Mutating a minibinder against a Pseudodesulfovibrio ATPase domain

The target is a histidine kinase/HSP90-like ATPase domain-containing protein from Pseudodesulfovibrio.

Target sequence, possibly a single domain of that protein: MQAIVRWVVMPRRADVAIINAGLEAWMAVERFAPIDSRRLQVCVEGVFSYCVGAIRAGGGAEDIAVTLFRIDERLRVLIQHSGPPGEWDDCLKLDGCPSIKRTSFDAMGLFIARELLHSLSCDSRYDMAAGASLRTYDLAYLPGQGSVPR

Starting binder sequence: MRRRRRRDDADAIELFEEFLAYLQAKGLGTERLEERVARVIADINGYSPEKGEEFLAEARRRVRRRRRRRAA

Backbone model:
Amino acid sequence: MQAIVRWVVMPRRADVAIINAGLEAWMAVERFAPIDSRRLQVCVEGVFSYCVGAIRAGGGAEDIAVTLFRIDERLRVLIQHSGPPGEWDDCLKLDGCPSIKRTSFDAMGLFIARELLHSLSCDSRYDMAAGASLRTYDLAYLPGQGSVPR
Amino acid sequence: MRRRRRRDDADAIELFEEFLAYLQAKGLGTERLEERVARVIADINGYSPEKGEEFLAEARRRVRRRRRRRAA
């Protein structure tokens, strides 16, 4: 699996715009439908903002890495950081979560992303360049879902 | 739920309105997706599906009203 592009940014919610601008441009060049681009951008924004929230709640400022991959017709986005786990990470692992009900924009963005993605998972993966394990959010998107014409 | 003081209906409708407007601004505001999102929002916030539908209907009215005011 070969990375197409990798962004590394500070944990600031507004900086997701940099990532999504690049994603939009790449998807347009590769002739993906605009609806697929918009859906994936919403998902990336949701998961990225969730990670920013987790890092800030831990009092840190760890950078967030976002990496785009393509495997046949499927797109994968990895969002990684060395900060603390998010409040809802265990819910992602269970894939049937949760009975815990709270209002949070970050939580809703995360679960909307899960609804739009083919899959959304989280684990810890060792990164040799970092010399550390990274919280890794794996966003798998399958273009062409729903009734939108290509 | 013994009590709903921590989140009243007005706050819930505002939340639904914000997400509906967000989806529409991103060009994702289809009836089907709005219904899926409304179910997710209702579930996360501890509302029944019926309340979620009620809040979605009101949020739709508010978003339409906002668009008419801006067009004038």

All structures and binding effects described here are computed, not measured.

Candidate 1 makes two mutations in the starting binder: R to F at position 5, in a loop, and I to V at position 44, in helix 2. The starting binder has no reliably modelled placement on the target, so neither old residue has known contacts. Computed binding goes up, and this becomes the working design. V44 lies against target I100, M108 and F111, while F5 makes no consistent contact. The smaller valine may help helix 2 settle onto this hydrophobic patch, although the two mutations are not tested separately.

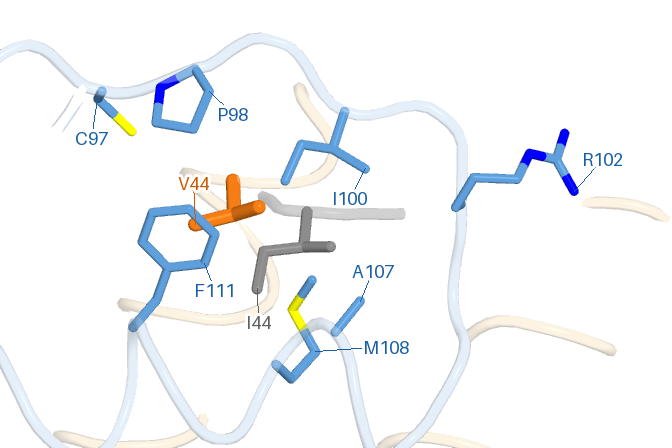
I to V at position 44, with the old side chain in gray, the new one in orange and target residues, including I100, M108 and F111, in blue. The close-ups each come from a single predicted structure, whose polar contacts are dashed; the text goes by what most predictions agree on, which may be fewer bonds.

Candidate 2 changes V to L at position 40 in helix 2, where the valine touches target F111, I112 and E115. The mutation is predicted to be deleterious and is dropped. Leucine keeps only F111. Binder F19 loses target F105 and binder V44 loses target M108, while new contacts form with target W88, I112 and E115. The longer hydrophobic side chain may shift how the helices sit.

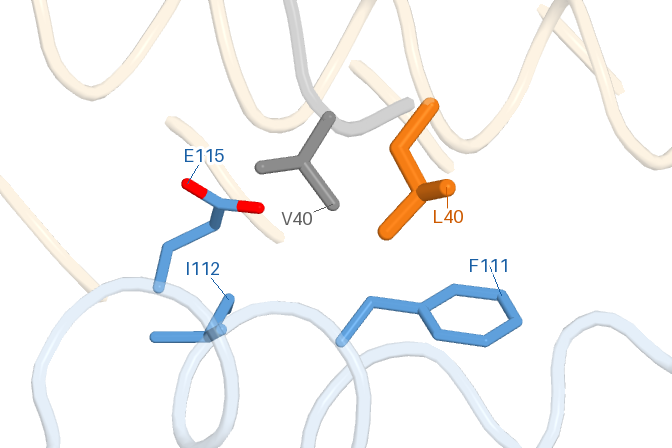
V to L at position 40, with target F111, I112 and E115.

Candidate 3 changes E to P at position 18 in helix 1, where the glutamate rests against target F105. Computed binding goes down, and the working design stays as it is. The binder can no longer be placed with confidence. Proline lacks the backbone NH needed for helical hydrogen bonding, so it probably distorts helix 1.

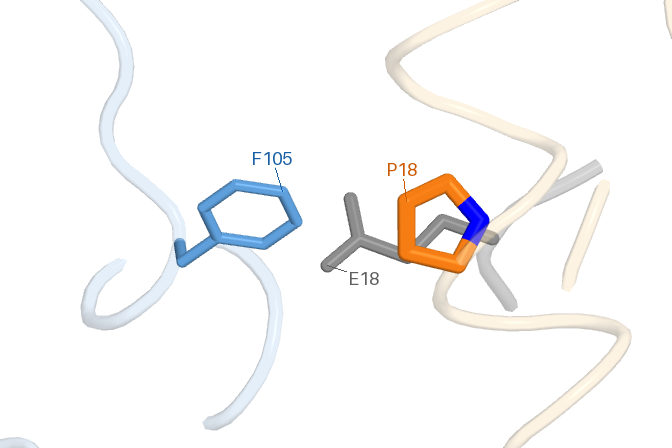
E to P at position 18, with target F105.

Candidate 4 changes L to F at position 15 and F to R at position 19, both in helix 1. L15 touches target T103 and M108, and F19 touches target F105, M108 and I112. Computed binding falls sharply, and the pair is discarded. No dependable model of the complex remains. Arginine would bring a charge into a hydrophobic patch, and phenylalanine may crowd position 15; either or both could be responsible.

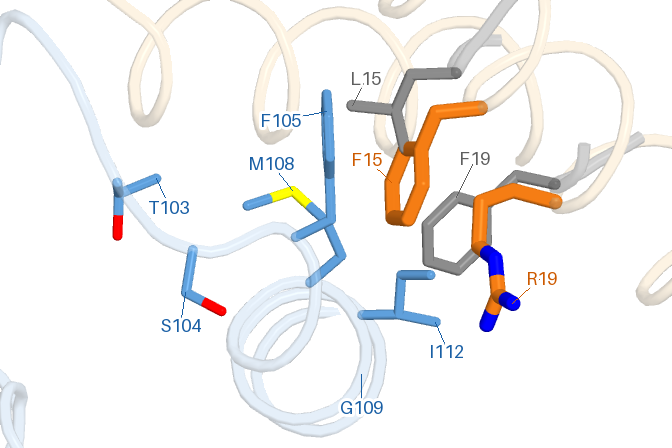
L to F at position 15 and F to R at position 19, with target T103, F105, M108 and I112.

Candidate 5 changes D to P at position 11 and Y to F at position 22, both in helix 1. D11 has no consistent target contact, whereas Y22 lies against target V42, E45 and F105 and hydrogen-bonds to E45. The pair is predicted to be strongly deleterious, so neither is kept. The binder's placement becomes uncertain. Phenylalanine lacks the hydroxyl that can bond to target E45, but the proline could also disturb the helix.

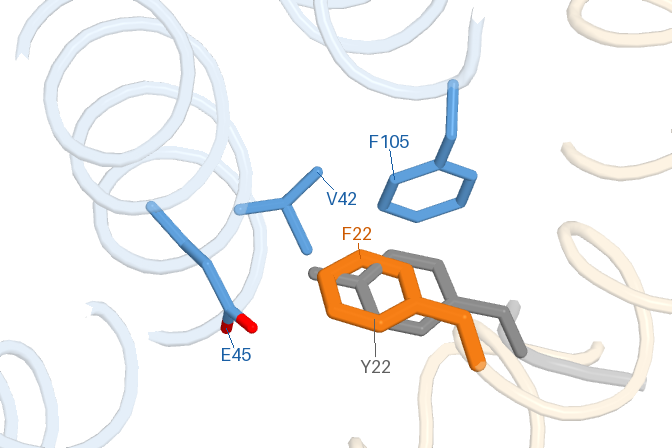
Y to F at position 22, with target V42, E45 and F105.

Candidate 6 changes F to M at position 19, replacing the ring that meets target F105, M108 and I112. This mutation is predicted to be beneficial and joins the working design. M19 touches only target M108, and binder V44 loses target I100 and M108. However, binder Y22 and L23 now reach target I112, and binder V37 reaches target E115. A flexible side chain that is still hydrophobic may let its neighbors fit better, even as it gives up contacts of its own.

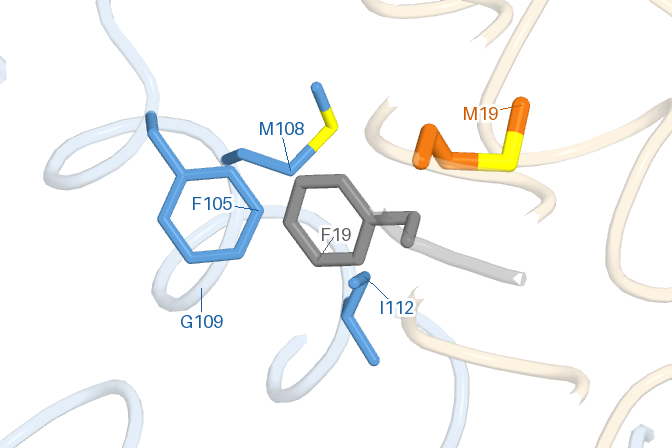
F to M at position 19, with target F105, M108 and I112.

Candidate 7 changes E to Q at position 18 and N to Q at position 45, the latter in helix 2. E18 touches target F105, and N45 hydrogen-bonds to target T103. Computed binding is about the same, and the working design is retained. Q18 still touches target F105, while Q45 keeps the hydrogen bond and also rests against target T103. Both replacements resemble the originals, which probably explains the lack of change.

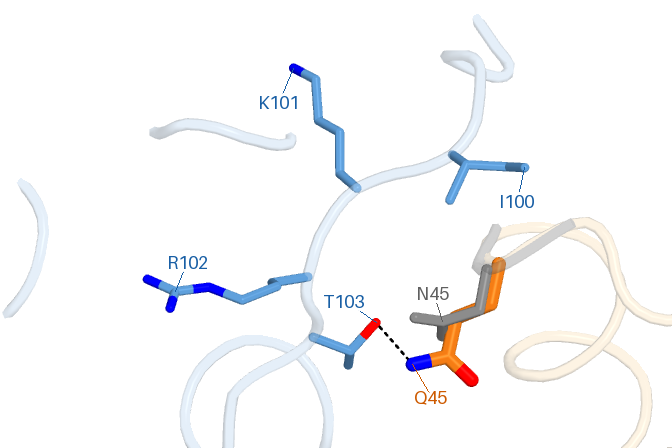
N to Q at position 45, with target I100, K101, R102 and T103.

Candidate 8 makes the change from N to Q at position 45 alone, again replacing the amide that bonds to target T103. The mutation is predicted to be neutral and is not adopted. This time Q45 only grazes target T103, suggesting that the hydrogen bond is not decisive. Together with candidate 7, this also implies that the charge at binder position 18 matters little.

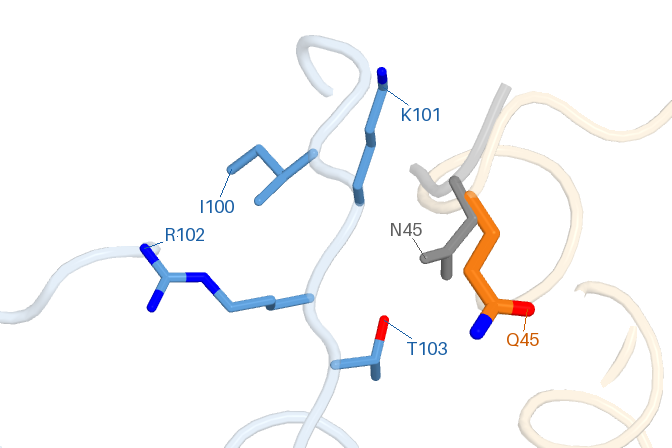
N to Q at position 45 as a single mutation, with target I100, K101, R102 and T103.

Candidate 9 changes D to E at position 11 and L to V at position 28, in the loop between helices 1 and 2. D11 makes no lasting contact, and L28 touches target R39 and V42. Computed binding goes up, and both mutations enter the working design. V28 keeps those partners and adds target R38, while E11 still has no regular partner. A compact valine may nestle better against the nonpolar stems of the arginines. Glutamate also favors helices more than aspartate does, so the credit cannot be assigned to either mutation.

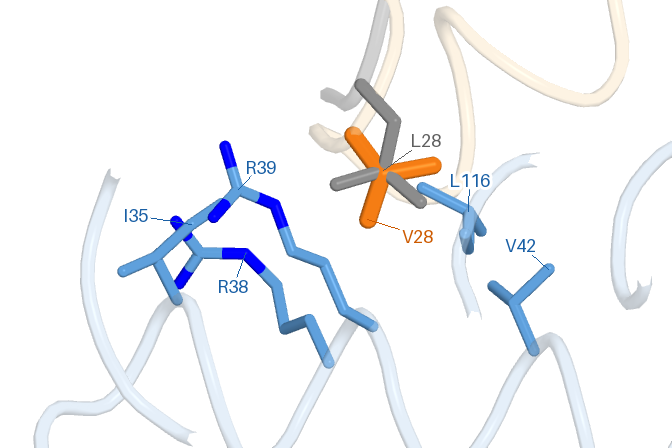
L to V at position 28, with target I35, R38, R39, V42 and L116.

Candidate 10 changes Y to M at position 22 and V to M at position 40. Y22 touches target V42 and I112 and hydrogen-bonds to target E45, while V40 touches target F111. Computed binding drops steeply, and the candidate is set aside. M22 keeps only target V42, M40 stays on target F111, and binder V37 loses target E115. New contacts from binder F16, M19 and K26 evidently do not compensate. Losing the tyrosine's ring and hydroxyl is a plausible cause, though a longer hydrophobic residue at position 40 was also unfavorable in candidate 2.

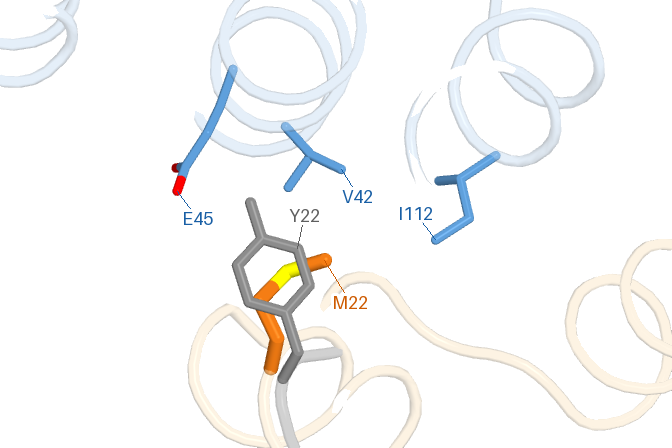
Y to M at position 22, with target V42, E45 and I112.

Candidate 11 changes L to I at position 33 in helix 2, where the leucine meets target L116. The mutation is predicted to be deleterious, so leucine stays. I33 still meets target L116, binder E18 gains a contact with target F105, and binder K26 gains a backbone hydrogen bond to target R38. These contacts do not explain the decline. Isoleucine branches closer to the backbone and may suit this spot in the helix less well.

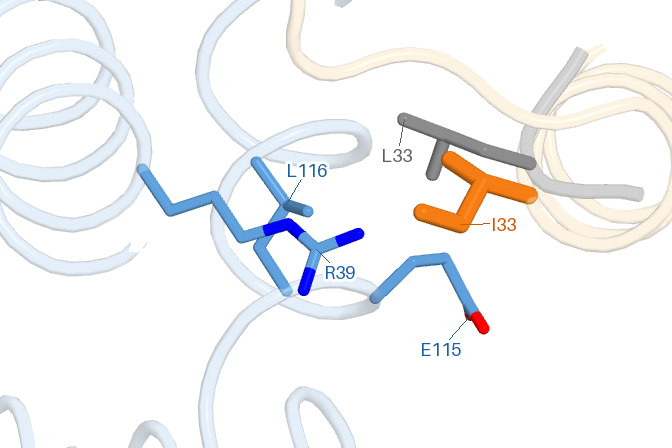
L to I at position 33, with target R39, E115 and L116.

Candidate 12 changes L to F at position 33, the same leucine beside target L116. Computed binding goes down, leaving the working design unchanged. F33 touches target E115 as well as L116, and hydrogen bonds form from binder K26 to target R38 and from binder R36 to target E115. But binder Y22 and V37 both lose target I112, and binder K26 loses its salt bridge to target E45. The ring may nudge the binder out of position. Both substitutions suggest that shape matters at position 33, beyond hydrophobicity.

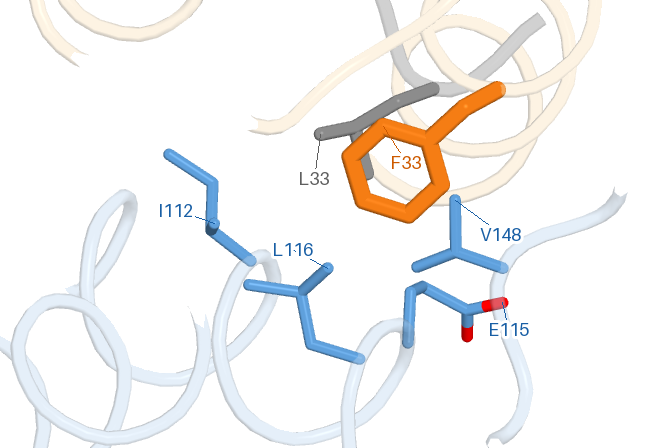
L to F at position 33, with target I112, E115 and L116.

Candidate 13 changes E to G at position 18 and K to D at position 26, both in helix 1. E18 has no consistent contact in the current working design, while K26 touches target V42 and forms a salt bridge with target E45. The predicted effect is strongly deleterious, and neither mutation is carried forward. The complex is no longer modelled reliably. Aspartate would put a negative charge near target E45, and glycine may also loosen the helix.

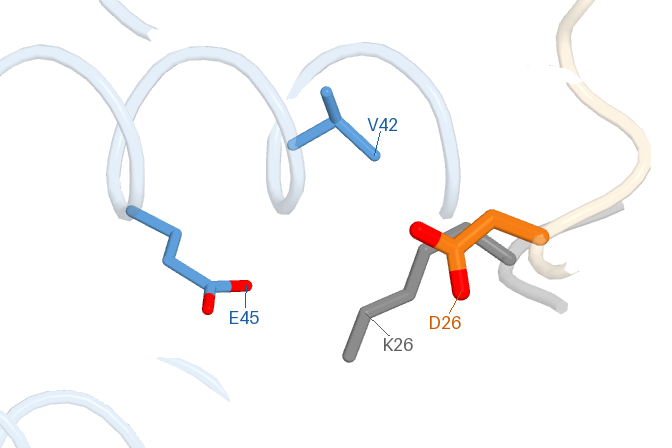
K to D at position 26, with target V42 and E45.

Candidate 14 changes only K to L at position 26, replacing the lysine that contacts target V42 and E45. Computed binding goes far down, and lysine is retained. Again the binder has no trustworthy placement. Leucine could in principle cover target V42, but it cannot pair with target E45. The lysine's reach and positive charge therefore seem important, since a large loss occurs even without introducing a repelling charge.

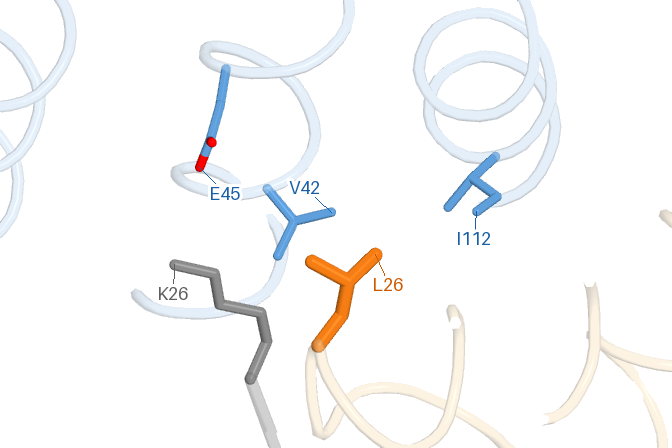
K to L at position 26, with target V42, E45 and I112.

Candidate 15 changes L to Y at position 23 in helix 1, where the leucine lies against target I112. This is predicted to be highly deleterious and is not kept. The model no longer settles on a convincing arrangement. There is probably too little room by target I112 for a large ring with a polar tip.

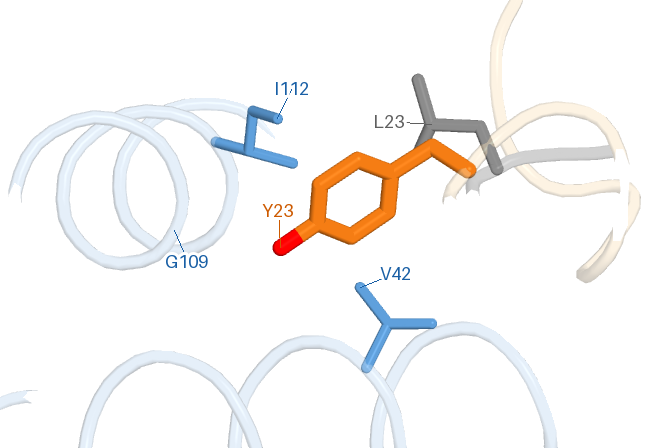
L to Y at position 23, with target V42, G109 and I112.

Candidate 16 changes M to W at position 19 and K to W at position 26. M19 touches target M108, while K26 touches target V42 and pairs with target E45. Computed binding goes down, and the working design stands. W19 reaches target M108 and I112, but binder Y22 loses I112. W26 lies against target R38, Q41 and V42 and makes a backbone hydrogen bond to R38, while the salt bridge is gone. This broad contact may partly replace the lysine's contribution, which could explain a smaller loss than with leucine, although the mutation at position 19 complicates the comparison.

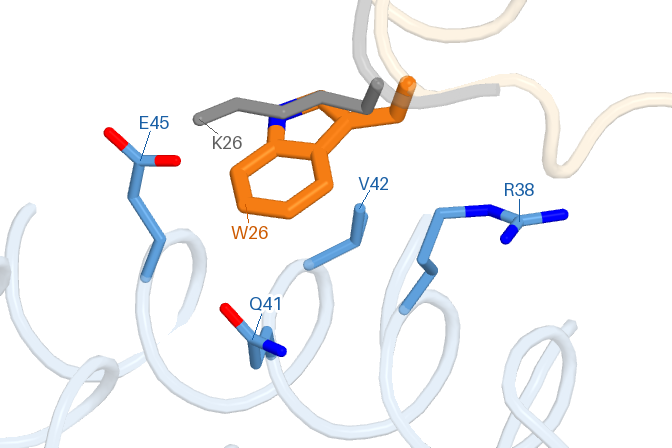
K to W at position 26, with target R38, Q41, V42 and E45.

Candidate 17 changes I to V at position 41 and V to L at position 44, both in helix 2. I41 touches target F105 and M108, and V44 touches target W88 and F111. The pair is predicted to be neutral and is not taken up. V41 loses target F105, while L44 adds target C97. Elsewhere, binder K26 makes a backbone hydrogen bond to target R38 and binder L33 reaches target E115. Shrinking one hydrophobic residue and enlarging its neighbor may balance out, or each may matter little.

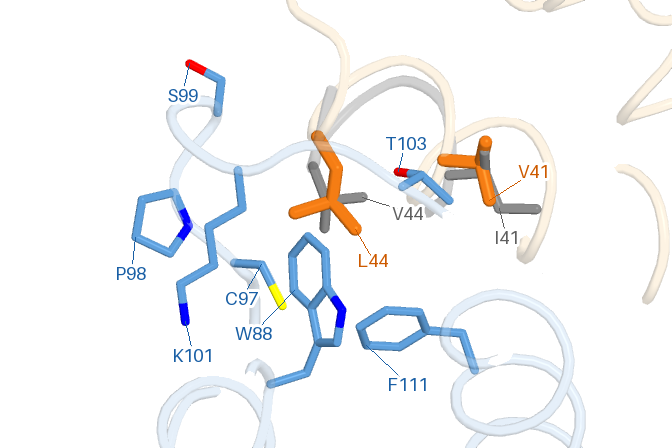
I to V at position 41 and V to L at position 44, with target W88, C97, T103 and F111.

Candidate 18 changes V to D at position 40, where the valine touches target F111. Computed binding goes up, and the mutation becomes part of the working design. D40 keeps that contact and forms a salt bridge with target R114, while binder V37 also comes to touch target F111. The new charge pair appears to outweigh the nearby negative charge of target E115. At this border between hydrophobic and charged surface, a short acid seems to suit better than the longer hydrophobic residues tried earlier.

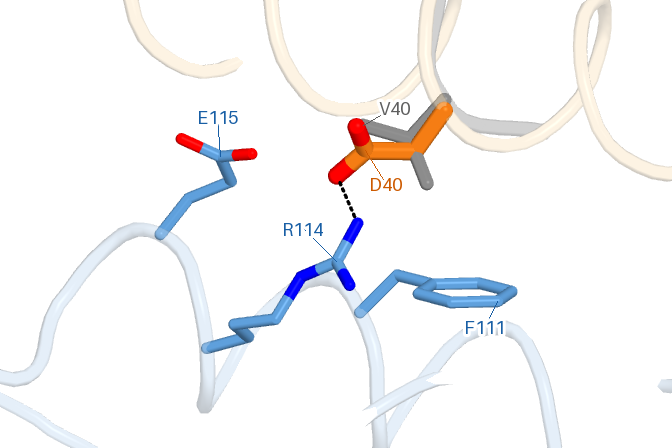
V to D at position 40, with target F111, R114 and E115.

Candidate 19 changes D to Q at position 40 and V to E at position 44. D40 touches target F111, pairs with target R114 and sits close to target E115. V44 touches target W88, C97 and F111, and its backbone hydrogen-bonds to that of target K101. The mutations are predicted to be deleterious together and are dropped. Q40 keeps target F111 but makes only a hydrogen bond to target R114. E44 keeps target W88 and F111 but loses C97 and the backbone bond. Giving up the salt bridge and placing a charge against aromatic rings could each contribute.

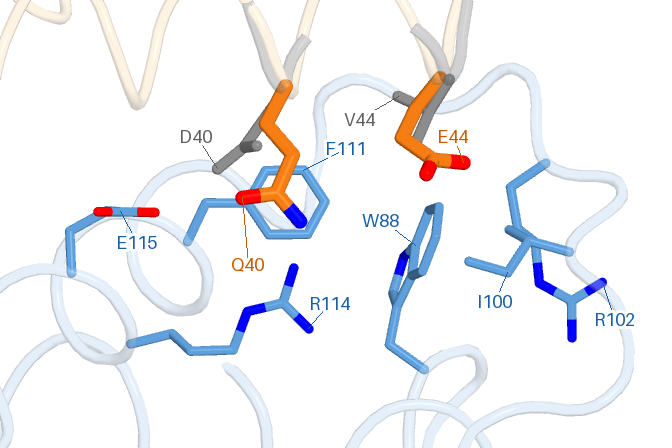
D to Q at position 40 and V to E at position 44, with the old binder overlaid on the new pose and target W88, F111, R114 and E115 shown.

The best design overall is candidate 18. It carries R to F at position 5, D to E at position 11, F to M at position 19, L to V at position 28, V to D at position 40 and I to V at position 44. Its computed binding is far above that of the starting binder, and its interface is modelled with confidence.

Final binder sequence: MRRRFRRDDAEAIELFEEMLAYLQAKGVGTERLEERVARDIADVNGYSPEKGEEFLAEARRRVRRRRRRRAA

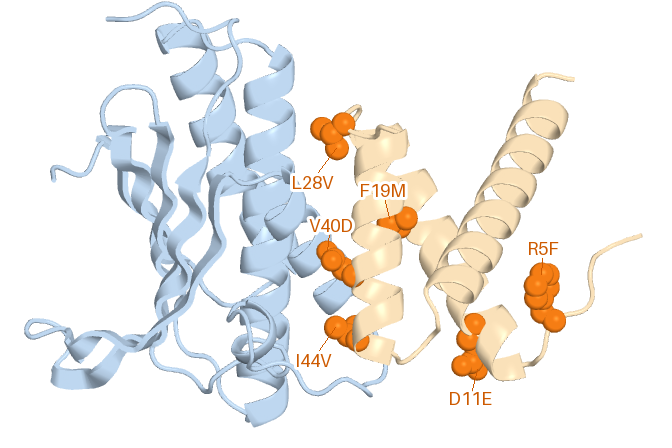
The whole final complex, with the target in pale blue, the binder in pale orange and the side chains that differ from the start as orange spheres.

For this target, the predictions favor two helices covering the hydrophobic surface around target F105, M108, F111 and I112. Binder L15, F16, M19, L23, V37 and I41 supply much of that cover, with flexible methionine preferred to phenylalanine at position 19 and leucine preferred to tyrosine at position 23. Binder position 33 favors leucine against target L116. Compact valines serve at position 28, beside target R38, R39 and V42, and at position 44, beside target W88, C97 and F111, though neither was tested alone.

Around that patch, the predictions favor matching polar groups. Binder K26 and Y22 both engage target E45, with the evidence clearest for the lysine. Binder D40 pairs with target R114, and binder R36 pairs with target E115, although position 36 was never varied. Positions 18 and 45 tolerate glutamine. The modelled outcomes argue against proline in helix 1, aromatic rings at positions 23 and 33, longer hydrophobic residues at position 40 and loss of the lysine at position 26. From paired mutations, they also tentatively argue against charges at positions 19 and 44 and against replacing the tyrosine at position 22.